# Substitutions in a minibinder against a Brugia CRAL-TRIO domain-containing protein

The target was a CRAL-TRIO domain-containing protein from Brugia.

Target sequence: MQQSDRYLIESSVIALPGCRDRSGSPLLFINCVDNVSKPGMKTTNAPSYEELVSVISYLSQIPGENVCKLGFTVVIDGRKATIKHMRSALRACQQALYRRIRFIFVIQPEKFLDQQKLNFELIKEAYQFKCTLISLNKLLRFVDAMQLPDTLGGTLHYDPYLWILLRQVFFVKHKLC

Starting binder sequence: MTLERAKELISFATYNINDAEYVINNADDDDDDAEEKIEEFQEVYDFAQEELRYAIKLYKKLQ

Predicted complex (target, then binder):
């Protein structure tokens, strides 16, 4: 696990809590943000494309082969994202997950203009995966509330620091099943 | 980029132009928010016009 992977997980920019959507696909959550505090930096910046590719690649190797066959369902919180940061996140998903994406749900911004800008971007980029804007209410049709973090209107309790600790223990102890 | 994708962009932009025009033309004069709503959808209209010009240029390039 790279240093940038750790800080992105700890800051909740990205999470693989072990959840499944209603189709059984593994859920990957991305919070598309303008700013992340980086270790040793006085300023905050959005995650770079390369940092996103790295952490998505790392997390994508964790689920077992049978779960990975279903393809990932990615939920990207784009409510406050710029087009630039959204493009970076979607391109990073395409690079890191290649052919292993079942669907990407982008949580839509409130303003209609911002929704239209994102939809135009999605058509223009012609990503190789299925992707759509969705409201939080409609997301529940595809993901049970117990599988969603509270920031997305669900009831999932998720601690990124505990997740990292348990990941380190799990990796050291065994690799079967 | 494909010719079919360029057609989709044209259709999307055209729909948004028409939708914004409808909202602007049908804003309720008695609504306290009418002026703000008109301004918002004027921005939508203007952006969709830029998108349409881009999409038509792309379509012509691909023919």
């Amino acid at each position: 696990m790279q240093q940038s992977d750790r800080y992105l997980i700890e800051s909740s920019v990205i999470a693989l809590p072990g959840c499944r959507d209603r189709s059984g696909s593994p859920l990957l959550f991305i919070n598309c943000v303008d700013n992340v505090s980086k270790p040793g930096m006085k300023t905050t910046n959005a995650p770079s494309y390369e940092e996103l590719v790295s952490v998505i690649s790392y997390l994508s190797q964790i689920p077992g082969e049978n779960v990975c066959k279903l393809g990932f369902t990615v939920v990207i919180d784009g409510r406050k994202a710029t087009i630039k940061h959204m493009r970076s996140a979607l391109r990073a998903c395409q690079q890191a997950l290649y052919r292993r994406i079942r669907f990407i749900f982008v949580i839509q911004p409130e303003k209609f203009l911002d929704q239209q800008k994102l939809n135009f971007e999605l058509i223009k980029e012609a990503y190789q995966f299925k992707c759509t804007l969705i409201s939080l209410n409609k997301l529940l049709r595809f993901v049970d509330a117990m599988q969603l973090p509270d920031t997305l209107g669900g009831t999932l309790h998720y601690d990124p620091y505990l997740w990292i600790l348990l990941r380190q223990v799990f990796f050291v102890k065994h690799k079967l099943c | 980029m494909t010719l079919e994708r360029a057609k989709e962009l044209i259709s999307f932009a055209t729909y948004n132009i028409n939708d914004a025009e409808y909202v602007i033309n049908n804003a309720d004069d008695d609504d306290d928010d009418a002026e703000e709503k008109i301004e918002e959808f004027q921005e939508v209209y203007d952006f969709a016009q830029e998108e349409l010009r881009y999409a038509i240029k792309l379509y012509k390039k691909l023919q």

All structures and binding effects were predicted computationally, and none was measured experimentally.

## Round 1: p.Tyr54Leu

With p.Tyr54Leu in the binder's second helix, predicted binding was about the same as for the starting design. Neither binder could be placed reliably on the target, so no contacts were available to interpret. The substitution was not retained.

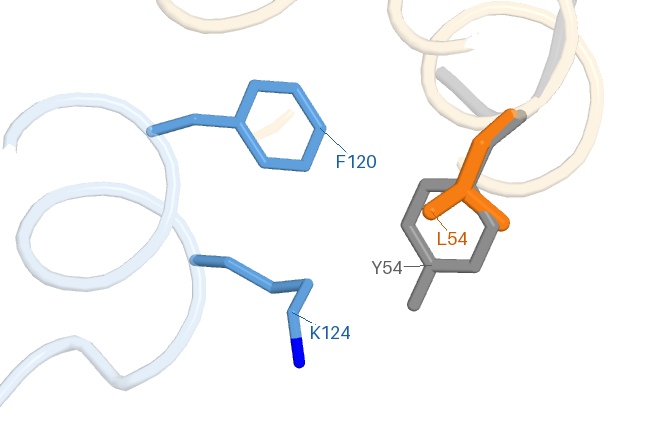
Binder p.Tyr54Leu beside target Phe120 and Lys124, with the old side chain gray, the new one orange and target residues blue. Each close-up shows one of several predicted models, with close polar atoms joined by dashes; some don't hold up in repeat predictions, and the text doesn't count them.

## Round 2: p.Phe47Arg

Evaluation of p.Phe47Arg, also in the second helix, predicted weaker binding than for the starting design, which was kept. An aromatic ring became a charged side chain, but both poses were too uncertain to explain the decline.

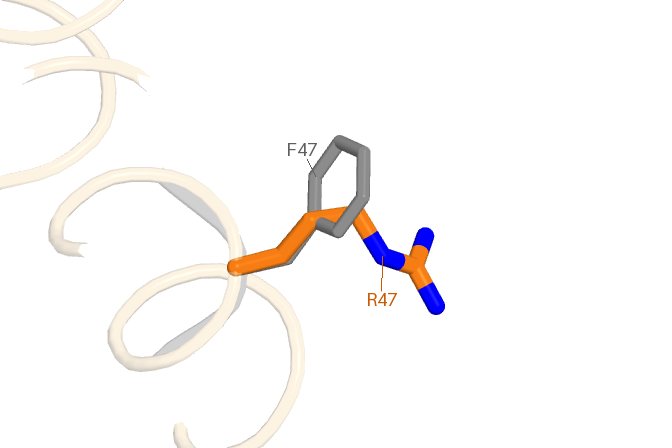
Binder p.Phe47Arg, with the old binder overlaid on the new pose and no target residue near enough to draw.

## Round 3: p.Ala13Ser and p.Asp19Glu

With p.Ala13Ser and p.Asp19Glu in its first helix, the binder was predicted to hold the target more firmly than the starting design did. A well-defined pose emerged, although binder Ser13 only grazed target Phe120 and binder Glu19 made no lasting contact. These contacts did not explain the gain, and neither substitution was tested alone. Both were carried forward.

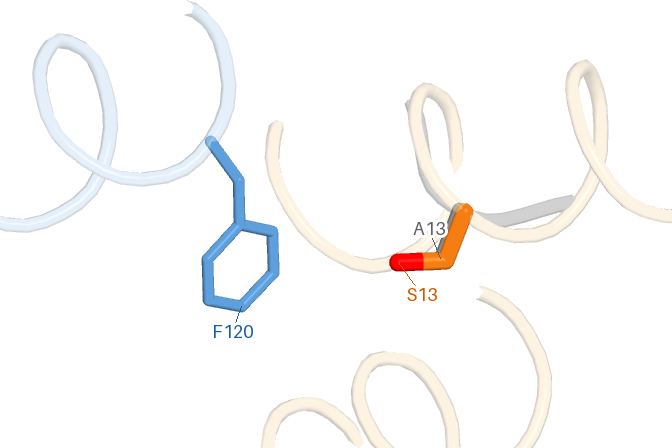
Binder p.Ala13Ser beside target Phe120.

## Round 4: p.Phe12Gln and p.Phe47Arg

With p.Phe12Gln and p.Phe47Arg in place, predicted binding was far weaker than for the best design so far. Binder Phe12, in the first helix, had rested against target Gln116, Asn119, Phe120 and Ile123, and binder Phe47 against target Leu113 and Lys117. Replacing both rings with polar groups probably removed nonpolar packing. The variant had no reliable pose and was discarded.

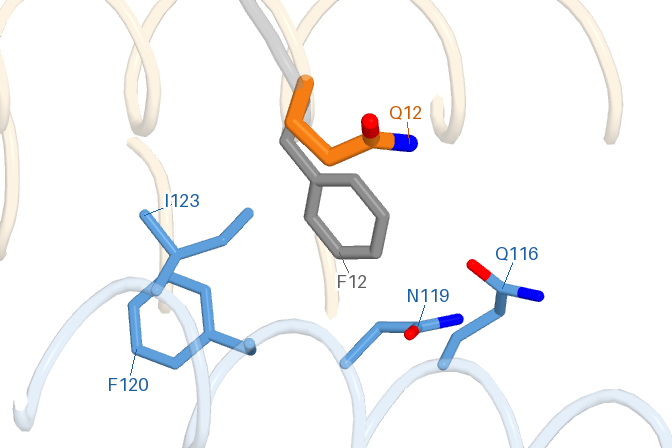
Binder p.Phe12Gln, overlaid on the earlier pose, with target Gln116, Asn119, Phe120 and Ile123.

## Round 5: p.Phe47Arg

Evaluated alone, p.Phe47Arg gave a binder predicted to bind about as strongly as the best design so far. Binder Arg47 lost the contact with target Leu113 and lay against the like-charged target Lys117. Two new contacts may have compensated: binder Glu40 hydrogen-bonded to the backbone of target Phe112, and binder Glu43 met target Leu113. The substitution was not kept, but its tolerance here suggested that losing Phe12 had driven the decline in round 4.

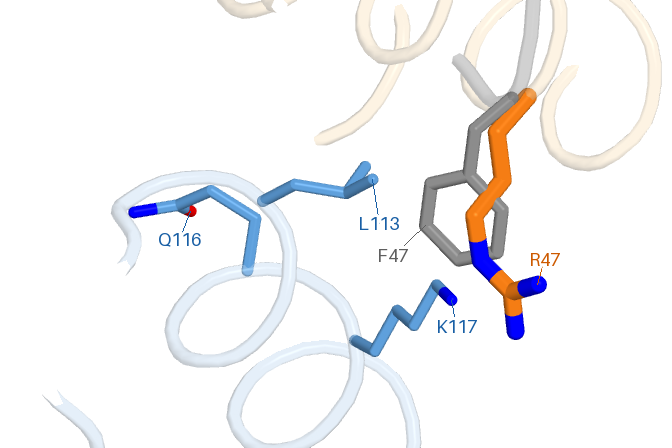
Binder p.Phe47Arg with target Leu113, Gln116 and Lys117.

## Round 6: p.Arg5Glu

With p.Arg5Glu, the binder was predicted to hold the target less firmly than the best design so far. Binder Arg5, early in the first helix, had touched target Ala126, whereas the variant had no dependable pose. A negative charge may have been unfavorable near target Glu125. Arg5 was retained.

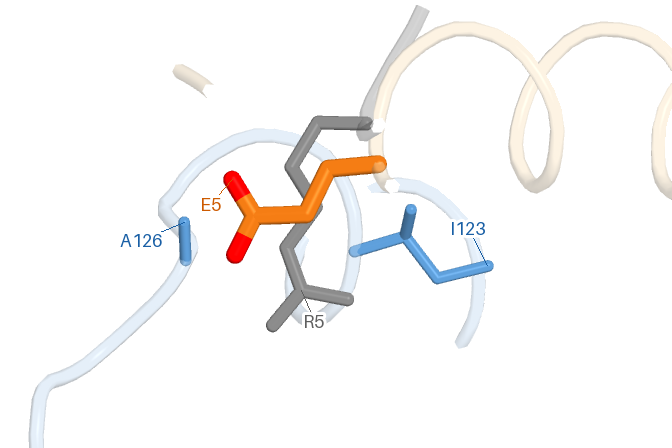
Binder p.Arg5Glu with target Ile123 and Ala126.

## Round 7: p.Asn16Leu

With p.Asn16Leu in the first helix, predicted binding was far stronger than for the best design so far. Binder Asn16 had contacted only target Gln116, while Leu16 also reached target Phe112 and Phe120. A nonpolar side chain probably suited these rings better than an amide, which is costly to remove from water.

Elsewhere, binder Glu51 gained a salt bridge to target Lys124, while binder Phe12 and Tyr54 lost contact with target Gln116 and Phe120, respectively. The substitution was carried forward.

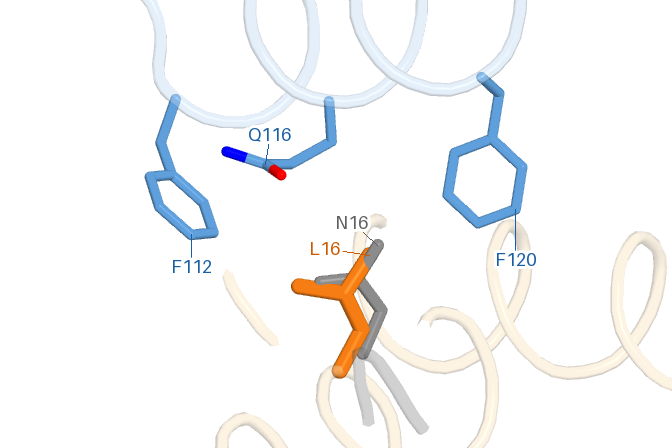
Binder p.Asn16Leu with target Phe112, Gln116 and Phe120.

## Round 8: p.Arg5Glu and p.Glu40Tyr

Evaluation of p.Arg5Glu with p.Glu40Tyr predicted far weaker binding than for the best design so far. Binder Arg5 had contacted target Ala126, and binder Glu40, in the second helix, had brushed target Phe112. The variant could not be positioned reliably and was dropped. Although p.Arg5Glu had been unfavorable before, its share of this loss was unknown.

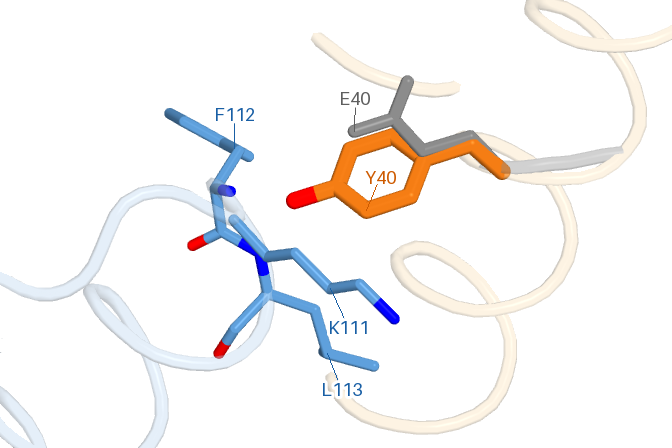
Binder p.Glu40Tyr, overlaid on the earlier pose, with target Lys111, Phe112 and Leu113.

## Round 9: p.Leu9Glu and p.Glu51Leu

With p.Leu9Glu and p.Glu51Leu, the modelled binder held the target far less firmly than the best design so far. Binder Leu9, in the first helix, had nestled against target Phe120, Ile123 and Lys124. Binder Glu51, in the second, had touched target Phe120 and paired with target Lys124. Burying a charge, removing the salt bridge or both could explain the loss of a defined pose. Neither substitution was kept.

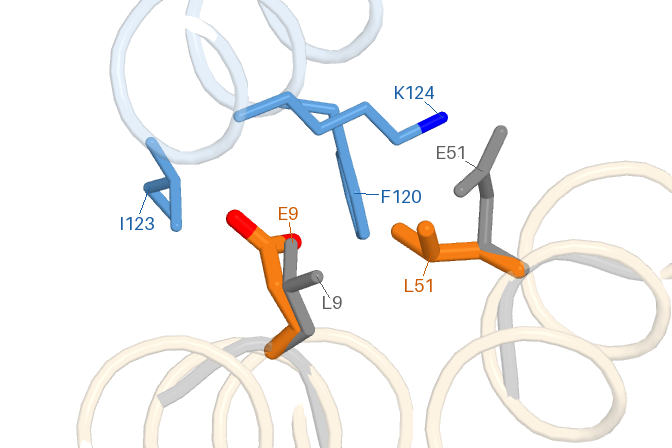
Binder p.Leu9Glu and p.Glu51Leu, overlaid on the earlier pose, with target Phe120, Ile123 and Lys124.

## Round 10: p.Glu51Gln

With p.Glu51Gln in place, predicted binding was about the same as for the best design so far. Binder Gln51 still lay against target Phe120, and a hydrogen bond to target Lys124 replaced the salt bridge. A neutral polar partner therefore appeared sufficient for this lysine. Glu51 was retained.

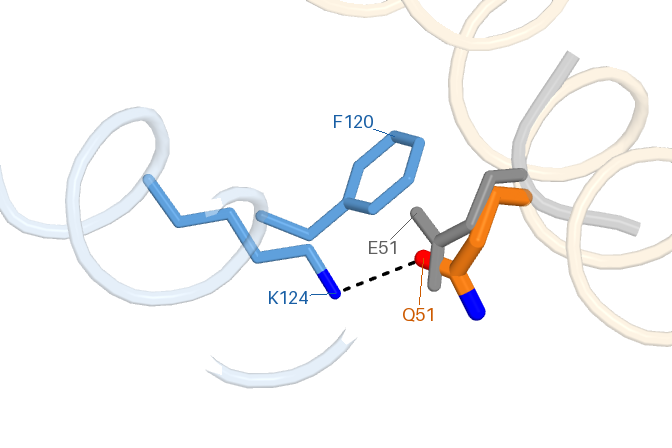
Binder p.Glu51Gln with target Phe120 and Lys124.

## Round 11: p.Leu9Phe and p.Glu40Ser

Evaluated together, p.Leu9Phe and p.Glu40Ser gave far weaker predicted binding than the best design so far. The pose became uncertain, and the pair was discarded. Phenylalanine may have been too bulky where binder Leu9 met target Phe120, Ile123 and Lys124, but its effect could not be separated from that of shortening binder Glu40 beside target Phe112.

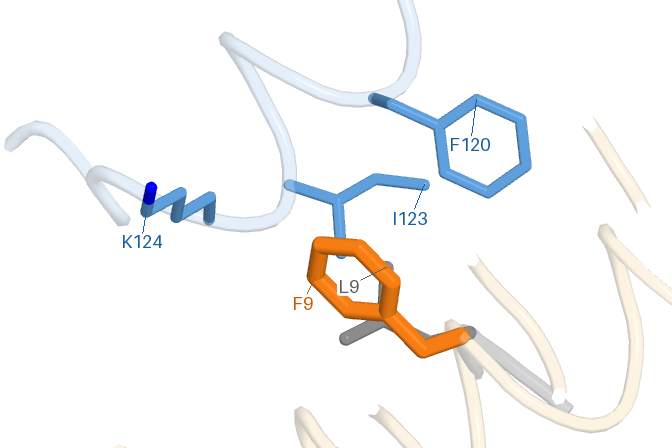
Binder p.Leu9Phe with target Phe120, Ile123 and Lys124.

## Round 12: p.Glu40Val

With p.Glu40Val, the binder was predicted to hold the target far less firmly than the best design so far. Binder Glu40 had only skimmed target Phe112, Val40 made no persistent contact, and binder Leu16 lost its contact with the same ring. These small changes did not fully explain the large decline. Valine's low helix propensity may have contributed, and Glu40 was kept.

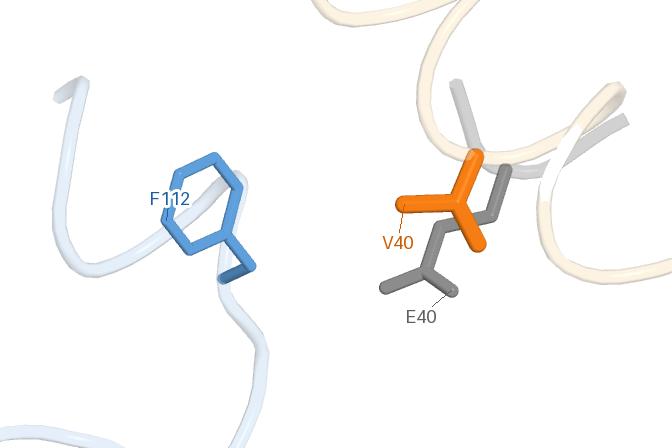
Binder p.Glu40Val beside target Phe112.

## Round 13: p.Glu40Ala and p.Phe47Ile

With p.Glu40Ala and p.Phe47Ile in place, predicted binding was far weaker than for the best design so far. The variant lacked a reliable pose and was dropped. Binder Phe47 had spanned target Leu113, Lys117 and Phe120, which isoleucine may have covered poorly. Alanine favors helices, so any contribution from binder position 40 would suggest a role for the glutamate itself.

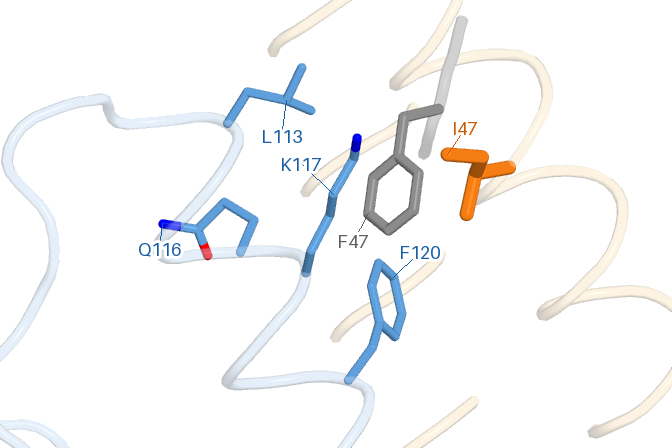
Binder p.Phe47Ile with target Leu113, Gln116, Lys117 and Phe120.

## Round 14: p.Arg5Gln

Evaluation of p.Arg5Gln predicted stronger binding than for the best design so far. Where binder Arg5 had leaned on target Ala126, Gln5 hydrogen-bonded to the backbone of target Ile123 and Lys124, near the end of a helix. Helix ends expose backbone groups, and an amide can donate hydrogen bonds to free carbonyls. Charged glutamate cannot, which may explain the contrast with round 6. The substitution was carried forward.

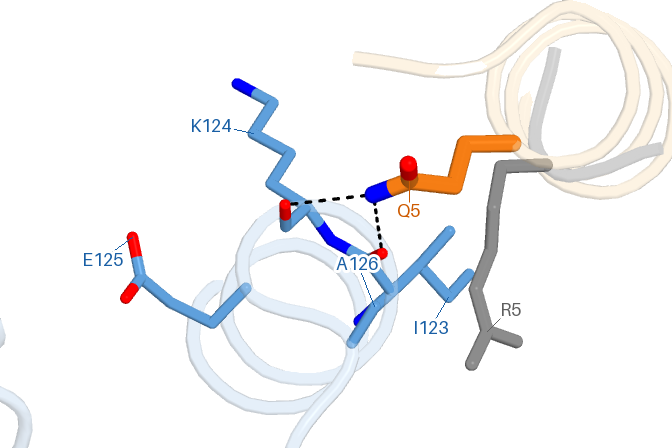
Binder p.Arg5Gln with target Ile123, Lys124, Glu125 and Ala126.

## Round 15: p.Leu9Pro and p.Phe12Leu

With p.Leu9Pro and p.Phe12Leu, the modelled binder held the target far less firmly than the best design so far. Binder Pro9 retained contact with target Phe120 and Ile123 but not Lys124, and binder Leu12 reached only target Phe120. Binder Gln5 lost its hydrogen bonds to the target backbone, although binder Phe47 and Tyr54 gained contacts with target Gln116 and Lys124, respectively. Helix distortion by proline and reduced coverage by leucine were both plausible causes. Neither substitution was kept.

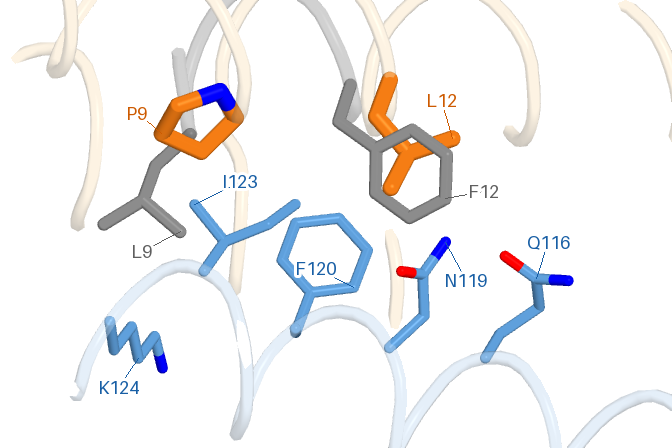
Binder p.Leu9Pro and p.Phe12Leu with target Gln116, Asn119, Phe120, Ile123 and Lys124.

## Round 16: p.Phe12Ser and p.Leu16Lys

With p.Phe12Ser and p.Leu16Lys in place, predicted binding was far weaker than for the best design so far. Binder Phe12 and Leu16 had together covered target Phe112, Gln116, Asn119, Phe120 and Ile123. A small polar residue and a charged one probably matched this surface poorly, though their effects were not separated. No clear pose remained, and the pair was discarded.

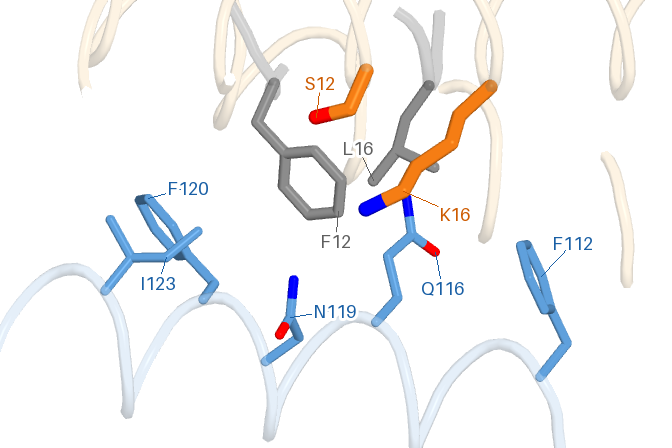
Binder p.Phe12Ser and p.Leu16Lys with target Phe112, Gln116, Asn119, Phe120 and Ile123.

## Round 17: p.Phe47Trp

Evaluation of p.Phe47Trp predicted weaker binding than for the best design so far. Binder Trp47 kept the contacts with target Leu113, Lys117 and Phe120 and added Gln116. Binder Phe12 also reached target Gln116, and binder Tyr54 reached target Phe120. However, binder Leu16 lost target Phe120, and binder Glu51 lost its salt bridge to target Lys124. The larger ring may have shifted the interface at the expense of better-fitting contacts. Phe47 was retained.

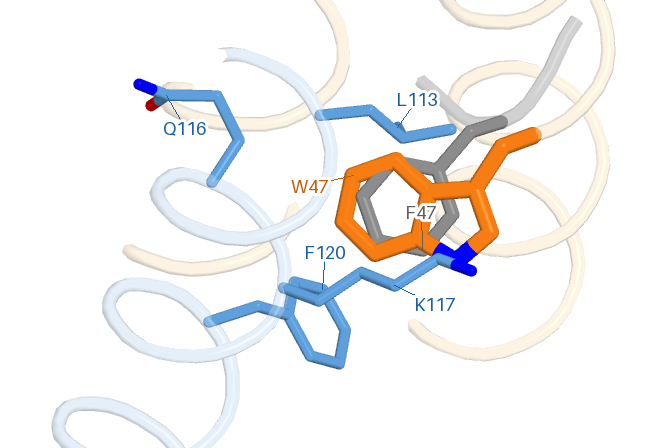
Binder p.Phe47Trp with target Leu113, Gln116, Lys117 and Phe120.

## The design with p.Arg5Gln, p.Ala13Ser, p.Asn16Leu and p.Asp19Glu

The best design overall arose in round 14. It had a confidently modelled interface and far stronger predicted binding than the starting design.

Final binder sequence: MTLEQAKELISFSTYLINEAEYVINNADDDDDDAEEKIEEFQEVYDFAQEELRYAIKLYKKLQ

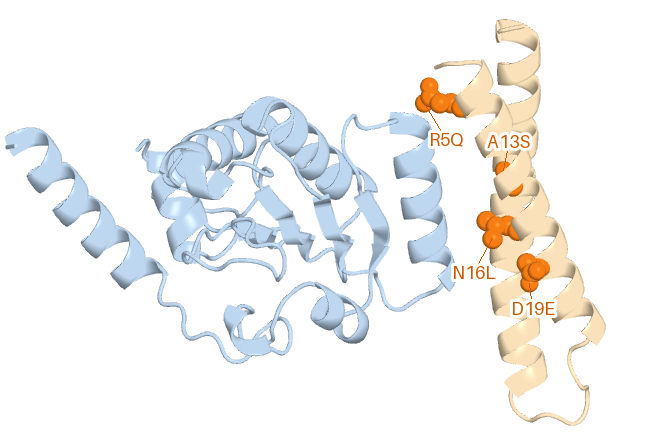
The final complex, with the target pale blue, the binder pale orange and side chains that differ from the start as orange spheres.

## What the predictions favored

The predictions favored nonpolar coverage of the target's helical surface at Phe112, Leu113, Phe120 and Ile123. Binder Leu9, Phe12 and Leu16 supplied it from the first helix, with the clearest evidence for Leu16. The second helix contributed Phe47 and the untested Phe41 and Val44.

Around this patch, the predictions favored glutamine at binder position 5 to engage the target backbone, and accepted glutamate or glutamine at position 51 opposite target Lys124. Binder Ser13 and Glu19 helped as a pair, for unclear reasons. Binder Glu40 appeared worth preserving, since every variant replacing it fared far worse, although only valine was tested alone.

Single substitutions argued against glutamate at binder position 5, valine at 40 and tryptophan at 47, while arginine at 47 brought no gain. Paired substitutions argued, less directly, against charge, extra bulk or proline at position 9, smaller or polar residues at 12, and charge at 16.